Student: How does a nanobody grip a patch that mixes oily aromatic rings with amides and positive charges? The target is a WLM domain-containing protein from Candidatus Bathyarchaeota archaeon.

Target sequence: MFSDKIRISSHSKKLLENSKRHKGFYEKYSSVVSKILKKPSFQNFMKWMLRKESIDADSVEKIHVMVLPFRKENGKSLAGKYVKNEICIYPKRLGFCRKLMEKHGKKKAYAYLKNRARATLIHEFLHVKYSSDEEKVRQLTKEYFEIFSKNQNHQSENGRGLLKFR

Starting nanobody: QVQLVESGGGSVQAGGSLRLSCAASGYTDSIFAMAWFRQAPGKGDERVAVIITFSGNTNYADSVKGRFTISQDNAKNTVYLQMNSLKPEDTALYYCASSDYDLKNQKYINWGQGTQVTVSS

A model of the two together, with the target as the first chain:
């Protein structure tokens, strides 16, 4: 049973305090990401995908989704990672998000962040079944995200949460 | 395994309304889409409405657009067909079906037994 859908955990208060120039950003980003990932349409889609992949509810229930500070790996920004019972979501930097809004407007910036968060969660959950097979996971992520995108109700997907990063 | 049970059929005069229900039980988390079909005497099956369960997105046959509305209550695992402005040609056996995957192949795996709708002139 996936009743809580997403448990958003920060690192300890100690870690957030050590990164205090970004504390407000991470708190806001976590709120926005939490709302996006908790929307009933996406949660119901995730339940369907996990059932189709035969990923059992007990395995899913043990997993905590965490929003962590921005991270690079091998010189590239990292969107997410699955390790043990944790799925980590790594935000874009505040500067990037402000530039995105300036260049493309709030609506397109929100859509980008929404799509990134959802695709990342799909991708990391697929690692529960496919382990280190990154090629398979990327292929399936593309396919599942396309199914979701083609079959979503665009009107219900309008962002009510403001995409205002300060 | 998903079981589907329809209810709400009956007789009504032309211009009237009926509301059909389709209750799903079993492995309902596997359901991708629910649909209402109808079969009139001597005719083939017609899919009159479909709803994608995760999004609520809907599609309708041209013959019923503007008159019929499919909806769902996911807490009750139930879909509804609200039929307004009924015509004698809407007389049919109405039944629901479910699919466990996207409808590219238009494959429905589970079928209800149906409920009769009769519309008199």

Tutor: It must cover the rings while leaving polar groups with partners or access to water. All structures and binding effects here are computed estimates, untested by experiment. Numbering runs sequentially along each chain, without an antibody scheme.

At the start, binder F32 in CDR1 and F54 in CDR2 lie against the target's helices. Binder D29 forms a salt bridge with target K47, while binder S55 and D100 make hydrogen bonds with target N151 and W48, respectively.

Student: The first candidate is D102->P in the binder's CDR3, where the aspartate only grazes target I147. What happens?

Tutor: Predicted binding is stronger, and this becomes the current lead. Proline rests against target W48 and I147. Its nonpolar ring probably suits them better than a carboxylate does, and it may also stiffen the loop.

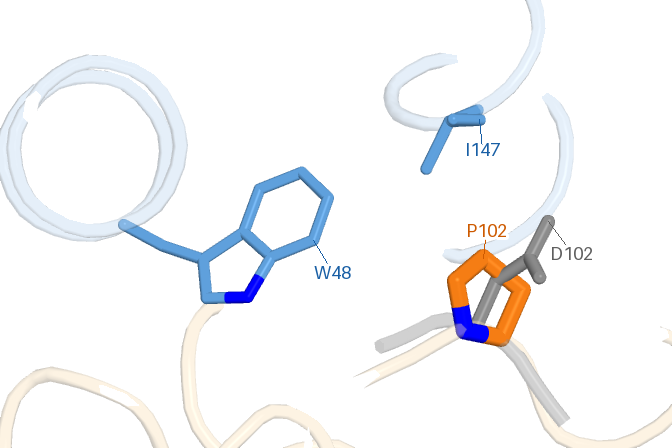
D102->P beside target W48 and I147, with the old side chain gray, the new one orange and target residues blue. Each close-up shows one of several predicted models, with close polar atoms joined by dashes; a bond that most other predictions lack is treated as absent in the text.

Student: Binder F54 contacts target N44, F45, F148 and N151. What does F54->L do?

Tutor: The modelled interaction gets much weaker, and the nanobody has no reliable placement. Leucine is still hydrophobic, so the site seems to need the size or flat face of the ring.

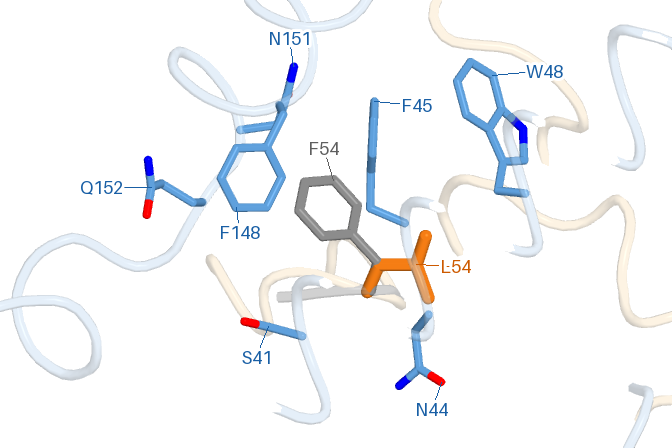
F54->L overlaid on the earlier pose, near target N44, F45, F148 and N151.

Student: In CDR1, Y27 leans on target R51. How about Y27->R?

Tutor: Computed binding is essentially unchanged, so the current lead keeps its tyrosine. The arginine finds no lasting contact, which suggests that the tyrosine's contact contributes little.

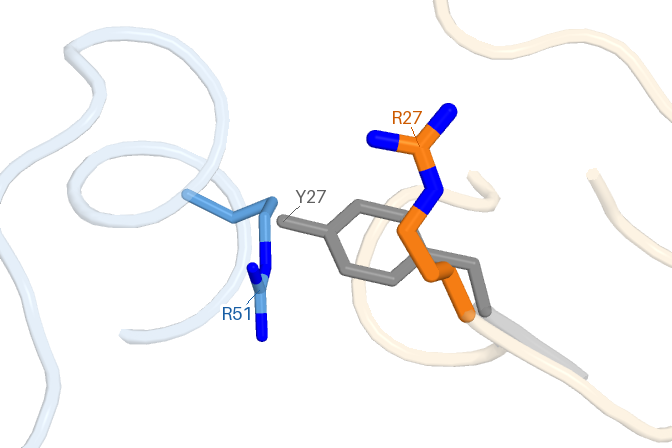
Y27->R with target R51.

Student: S55 in CDR2 hydrogen-bonds to the backbone of target N151 and touches Q152. And S55->T?

Tutor: Computed binding goes down sharply, leaving the binding arrangement uncertain. Threonine retains the hydroxyl but adds a methyl group, so I suspect there is little spare room. Serine stays.

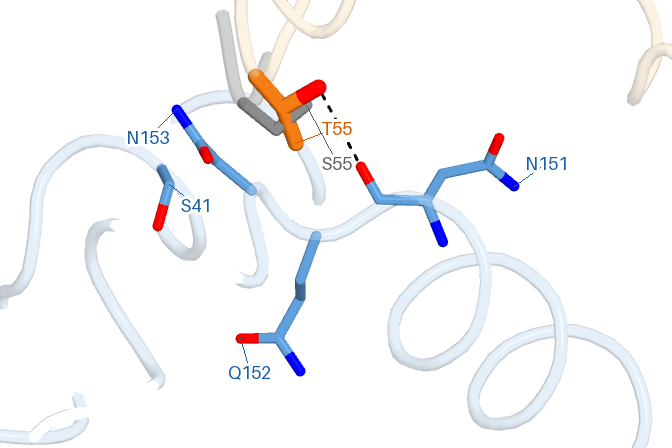
S55->T with target S41, N151, Q152 and N153.

Student: Its neighbor G56 just brushes target N153. What follows from G56->S?

Tutor: Predicted binding is about the same, and the replacement is not kept. Serine makes the same faint contact, apparently fitting without adding anything useful.

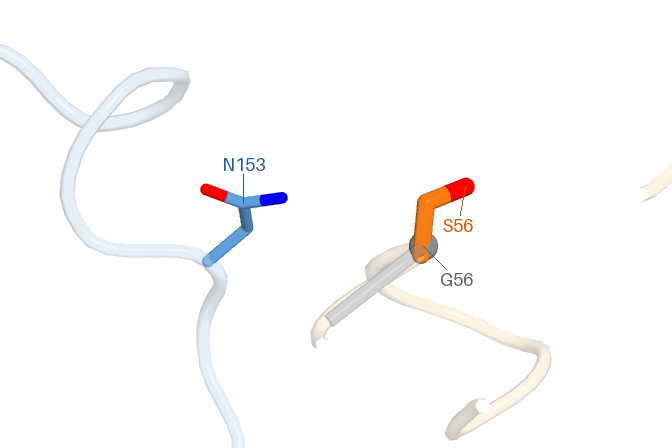
G56->S beside target N153.

Student: Further along CDR2, N57 rests on target N153. What about N57->R?

Tutor: The modelled interaction gets stronger, making this the current lead, with P102 retained. Arginine hydrogen-bonds to the backbone of target K150 and lies against N151 and Q152. Its length probably lets it reach a carbonyl near the helix end. Backbone oxygens can offer a positive side chain a partner even on a lysine-rich target.

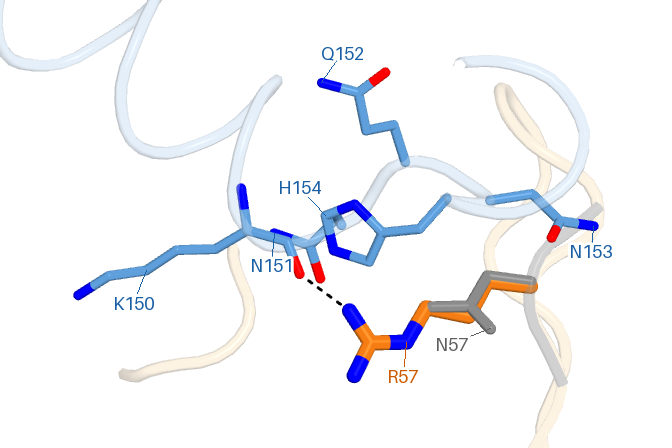
N57->R with target K150, N151, Q152, N153 and H154.

Student: With that arginine in place, what does S55->K do to the position that bonds to target N151 and touches Q152?

Tutor: It makes predicted binding far weaker, with no dependable model of the complex. Lysine can donate hydrogen bonds, but its donor sits on a long chain, probably too far out to substitute for serine's hydroxyl.

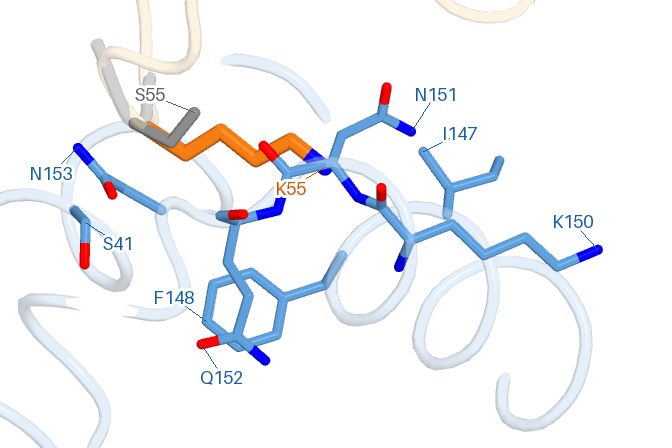
S55->K overlaid on the earlier pose, near target K150, N151 and Q152.

Student: And S55->R, exchanging the same backbone-bonding serine for a guanidinium group?

Tutor: Computed binding drops steeply, and the nanobody's position becomes unclear. Arginine helps at binder position 57, but here its bulk likely prevents a close approach.

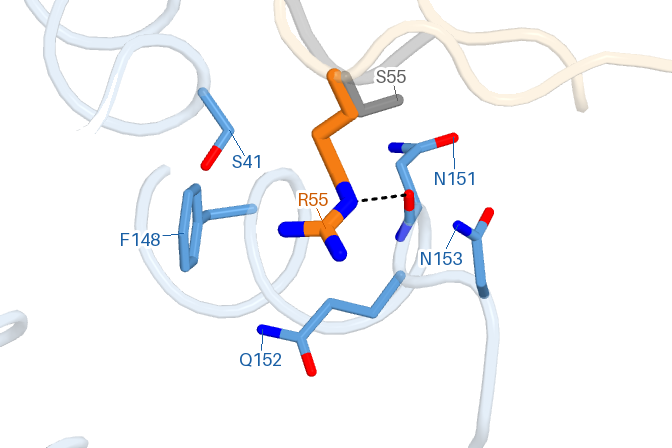
S55->R with target F148, N151, Q152 and N153.

Student: In the current lead, F54 touches target S41, N44, F45, F148, N151 and Q152. How does F54->I fare?

Tutor: The modelled interaction gets far weaker, and no convincing docking emerges. Isoleucine branches differently from leucine, yet neither substitutes for phenylalanine. That points to a need for a broad ring across these target residues.

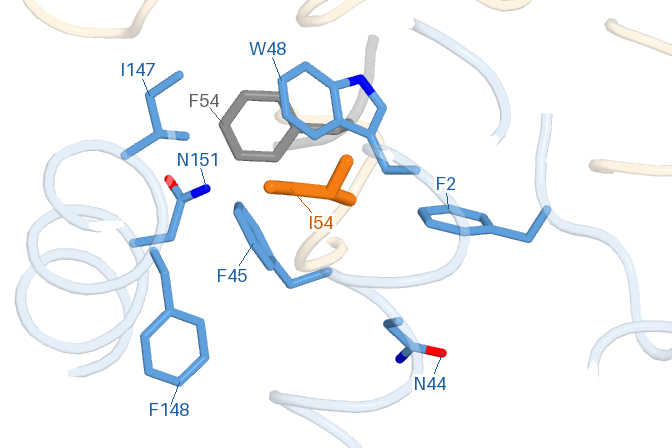
F54->I with target N44, F45, F148 and N151.

Student: I52, also in CDR2, has only a glancing contact with target N151. What about I52->S?

Tutor: Predicted binding is much weaker, and the placement cannot be trusted. So faint a contact doesn't explain that. Perhaps isoleucine supports the loop or the nearby binder rings in a way that small, polar serine cannot.

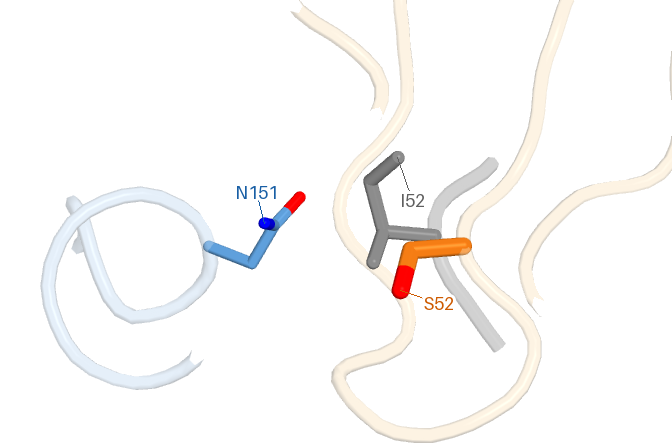
I52->S beside target N151.

Student: L103 in CDR3 makes no consistent contact with the target. What comes of L103->V?

Tutor: Computed binding holds about level, and leucine stays. Valine also makes no stable contact, so this small change probably lies outside the interface.

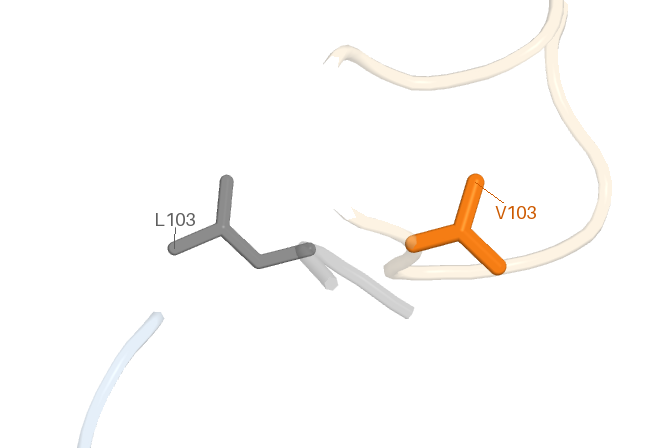
L103->V with the earlier binder overlaid on the new pose, and no target residue close enough to draw.

Student: F32 in CDR1 lies across target W48, I147 and N151. What does F32->L give?

Tutor: A large fall in computed binding. Leucine still touches W48 but loses I147 and N151. Binder I52 now presses against N151, without making up the loss. The phenyl ring seems to span two target helices where leucine reaches only one.

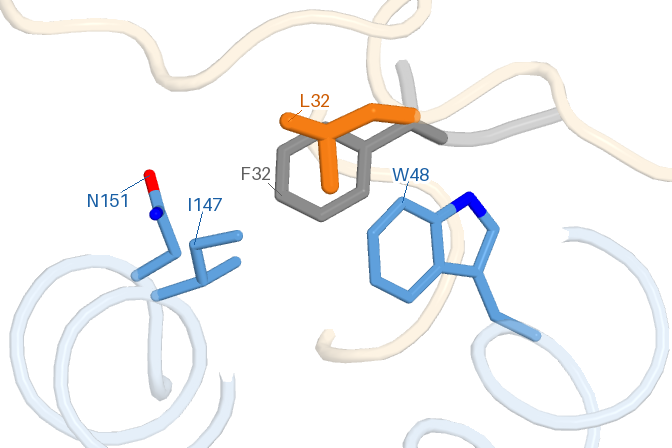
F32->L with target W48, I147 and N151.

Student: What if S55->H puts a ring where serine meets the target's N151 backbone and Q152?

Tutor: The modelled interaction gets much weaker, with no well-defined binding position. Histidine can form hydrogen bonds, but its rigid ring is probably too large for this spot.

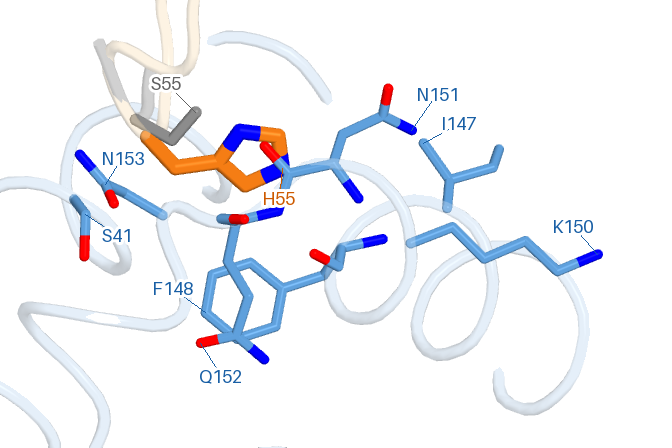
S55->H overlaid on the earlier pose, near target F148, N151 and Q152.

Student: S55->Q offers a neutral, flexible amide in place of that hydroxyl bond to N151. What is the result?

Tutor: Predicted binding is far weaker, and how the proteins meet is unresolved. Glutamine is neither charged nor rigid, which again suggests that size is the obstacle.

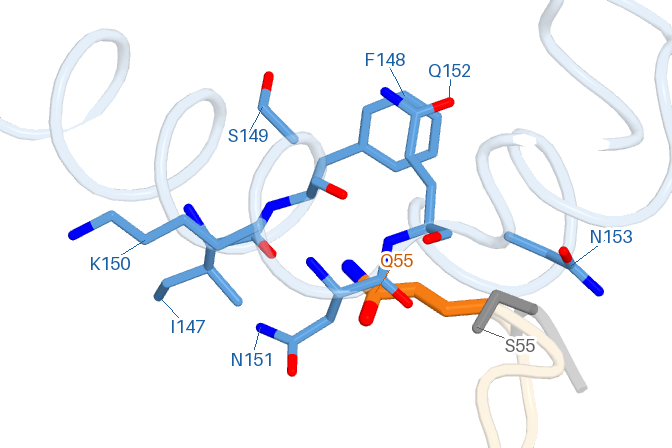
S55->Q overlaid on the earlier pose, near target K150, N151 and Q152.

Student: And S55->E, putting a negative charge against target N151 and Q152?

Tutor: Computed binding goes down heavily, again without a credible arrangement. A carboxylate cannot donate a hydrogen bond to a backbone carbonyl. Still, positive, neutral and negative replacements all fare poorly here, and all are larger than serine, so crowding is the simplest inference.

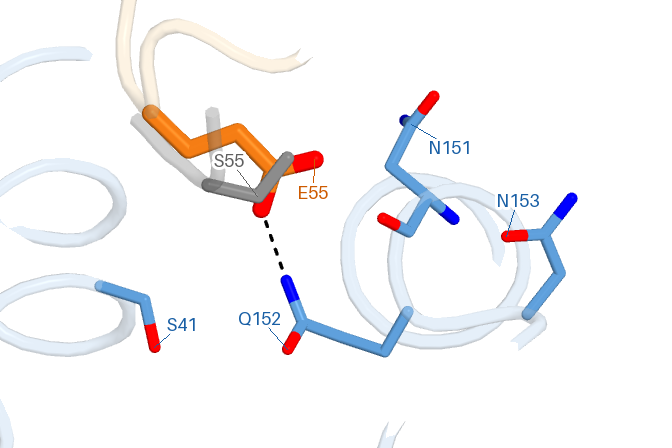
S55->E with target S41, N151, Q152 and N153.

Student: T53 in CDR2 has no persistent target contact. What does T53->A do?

Tutor: The modelled interaction gets stronger, and this candidate becomes the current lead. Alanine makes no steady contact either. Elsewhere, binder Y101 comes to rest on target W48, while binder D29 loses contact with target R51. The smaller side chain may let the loops settle differently, but the contacts don't establish the cause.

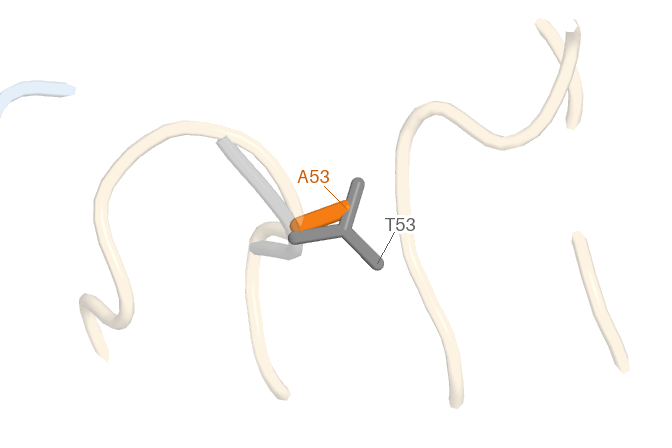
T53->A, with no target residue close enough to draw.

Student: Which design comes out best overall?

Tutor: The one carrying T53->A + N57->R + D102->P. Its predicted binding is much stronger than the starting nanobody's, and its interface is modelled with confidence.

Final sequence: QVQLVESGGGSVQAGGSLRLSCAASGYTDSIFAMAWFRQAPGKGDERVAVIIAFSGRTNYADSVKGRFTISQDNAKNTVYLQMNSLKPEDTALYYCASSDYPLKNQKYINWGQGTQVTVSS

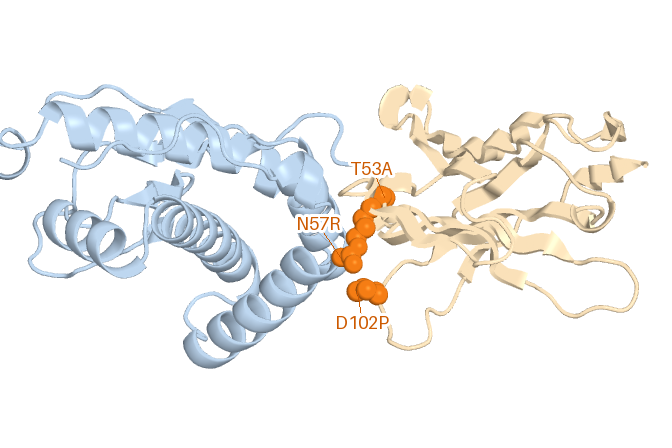
The final complex, with the target pale blue, the binder pale orange and side chains that differ from the start as orange spheres.

Student: So what does this target want from a binder?

Tutor: The predictions favor two aromatic anchors: binder F32 across target W48, I147 and N151, and binder F54 against S41, N44, F45, F148 and N151. They also favor nonpolar cover from CDR3, where P102 and Y101 both meet target W48 and I147, and Y101 also touches K52. Binder D100 adds a backbone hydrogen bond to W48.

Along the polar edge, the preferred side chains are those that reach the target's backbone: a compact serine at binder position 55 for N151, and a long arginine at 57 for K150 and, in the final model, Q152. Behind these contacts, the models favor keeping isoleucine at binder position 52 and using a small alanine at 53.

For predicted binding, the things to avoid are trading either anchor ring for a smaller aliphatic side chain, enlarging S55, shrinking I52 to serine, and leaving aspartate at 102 beside the hydrophobic patch.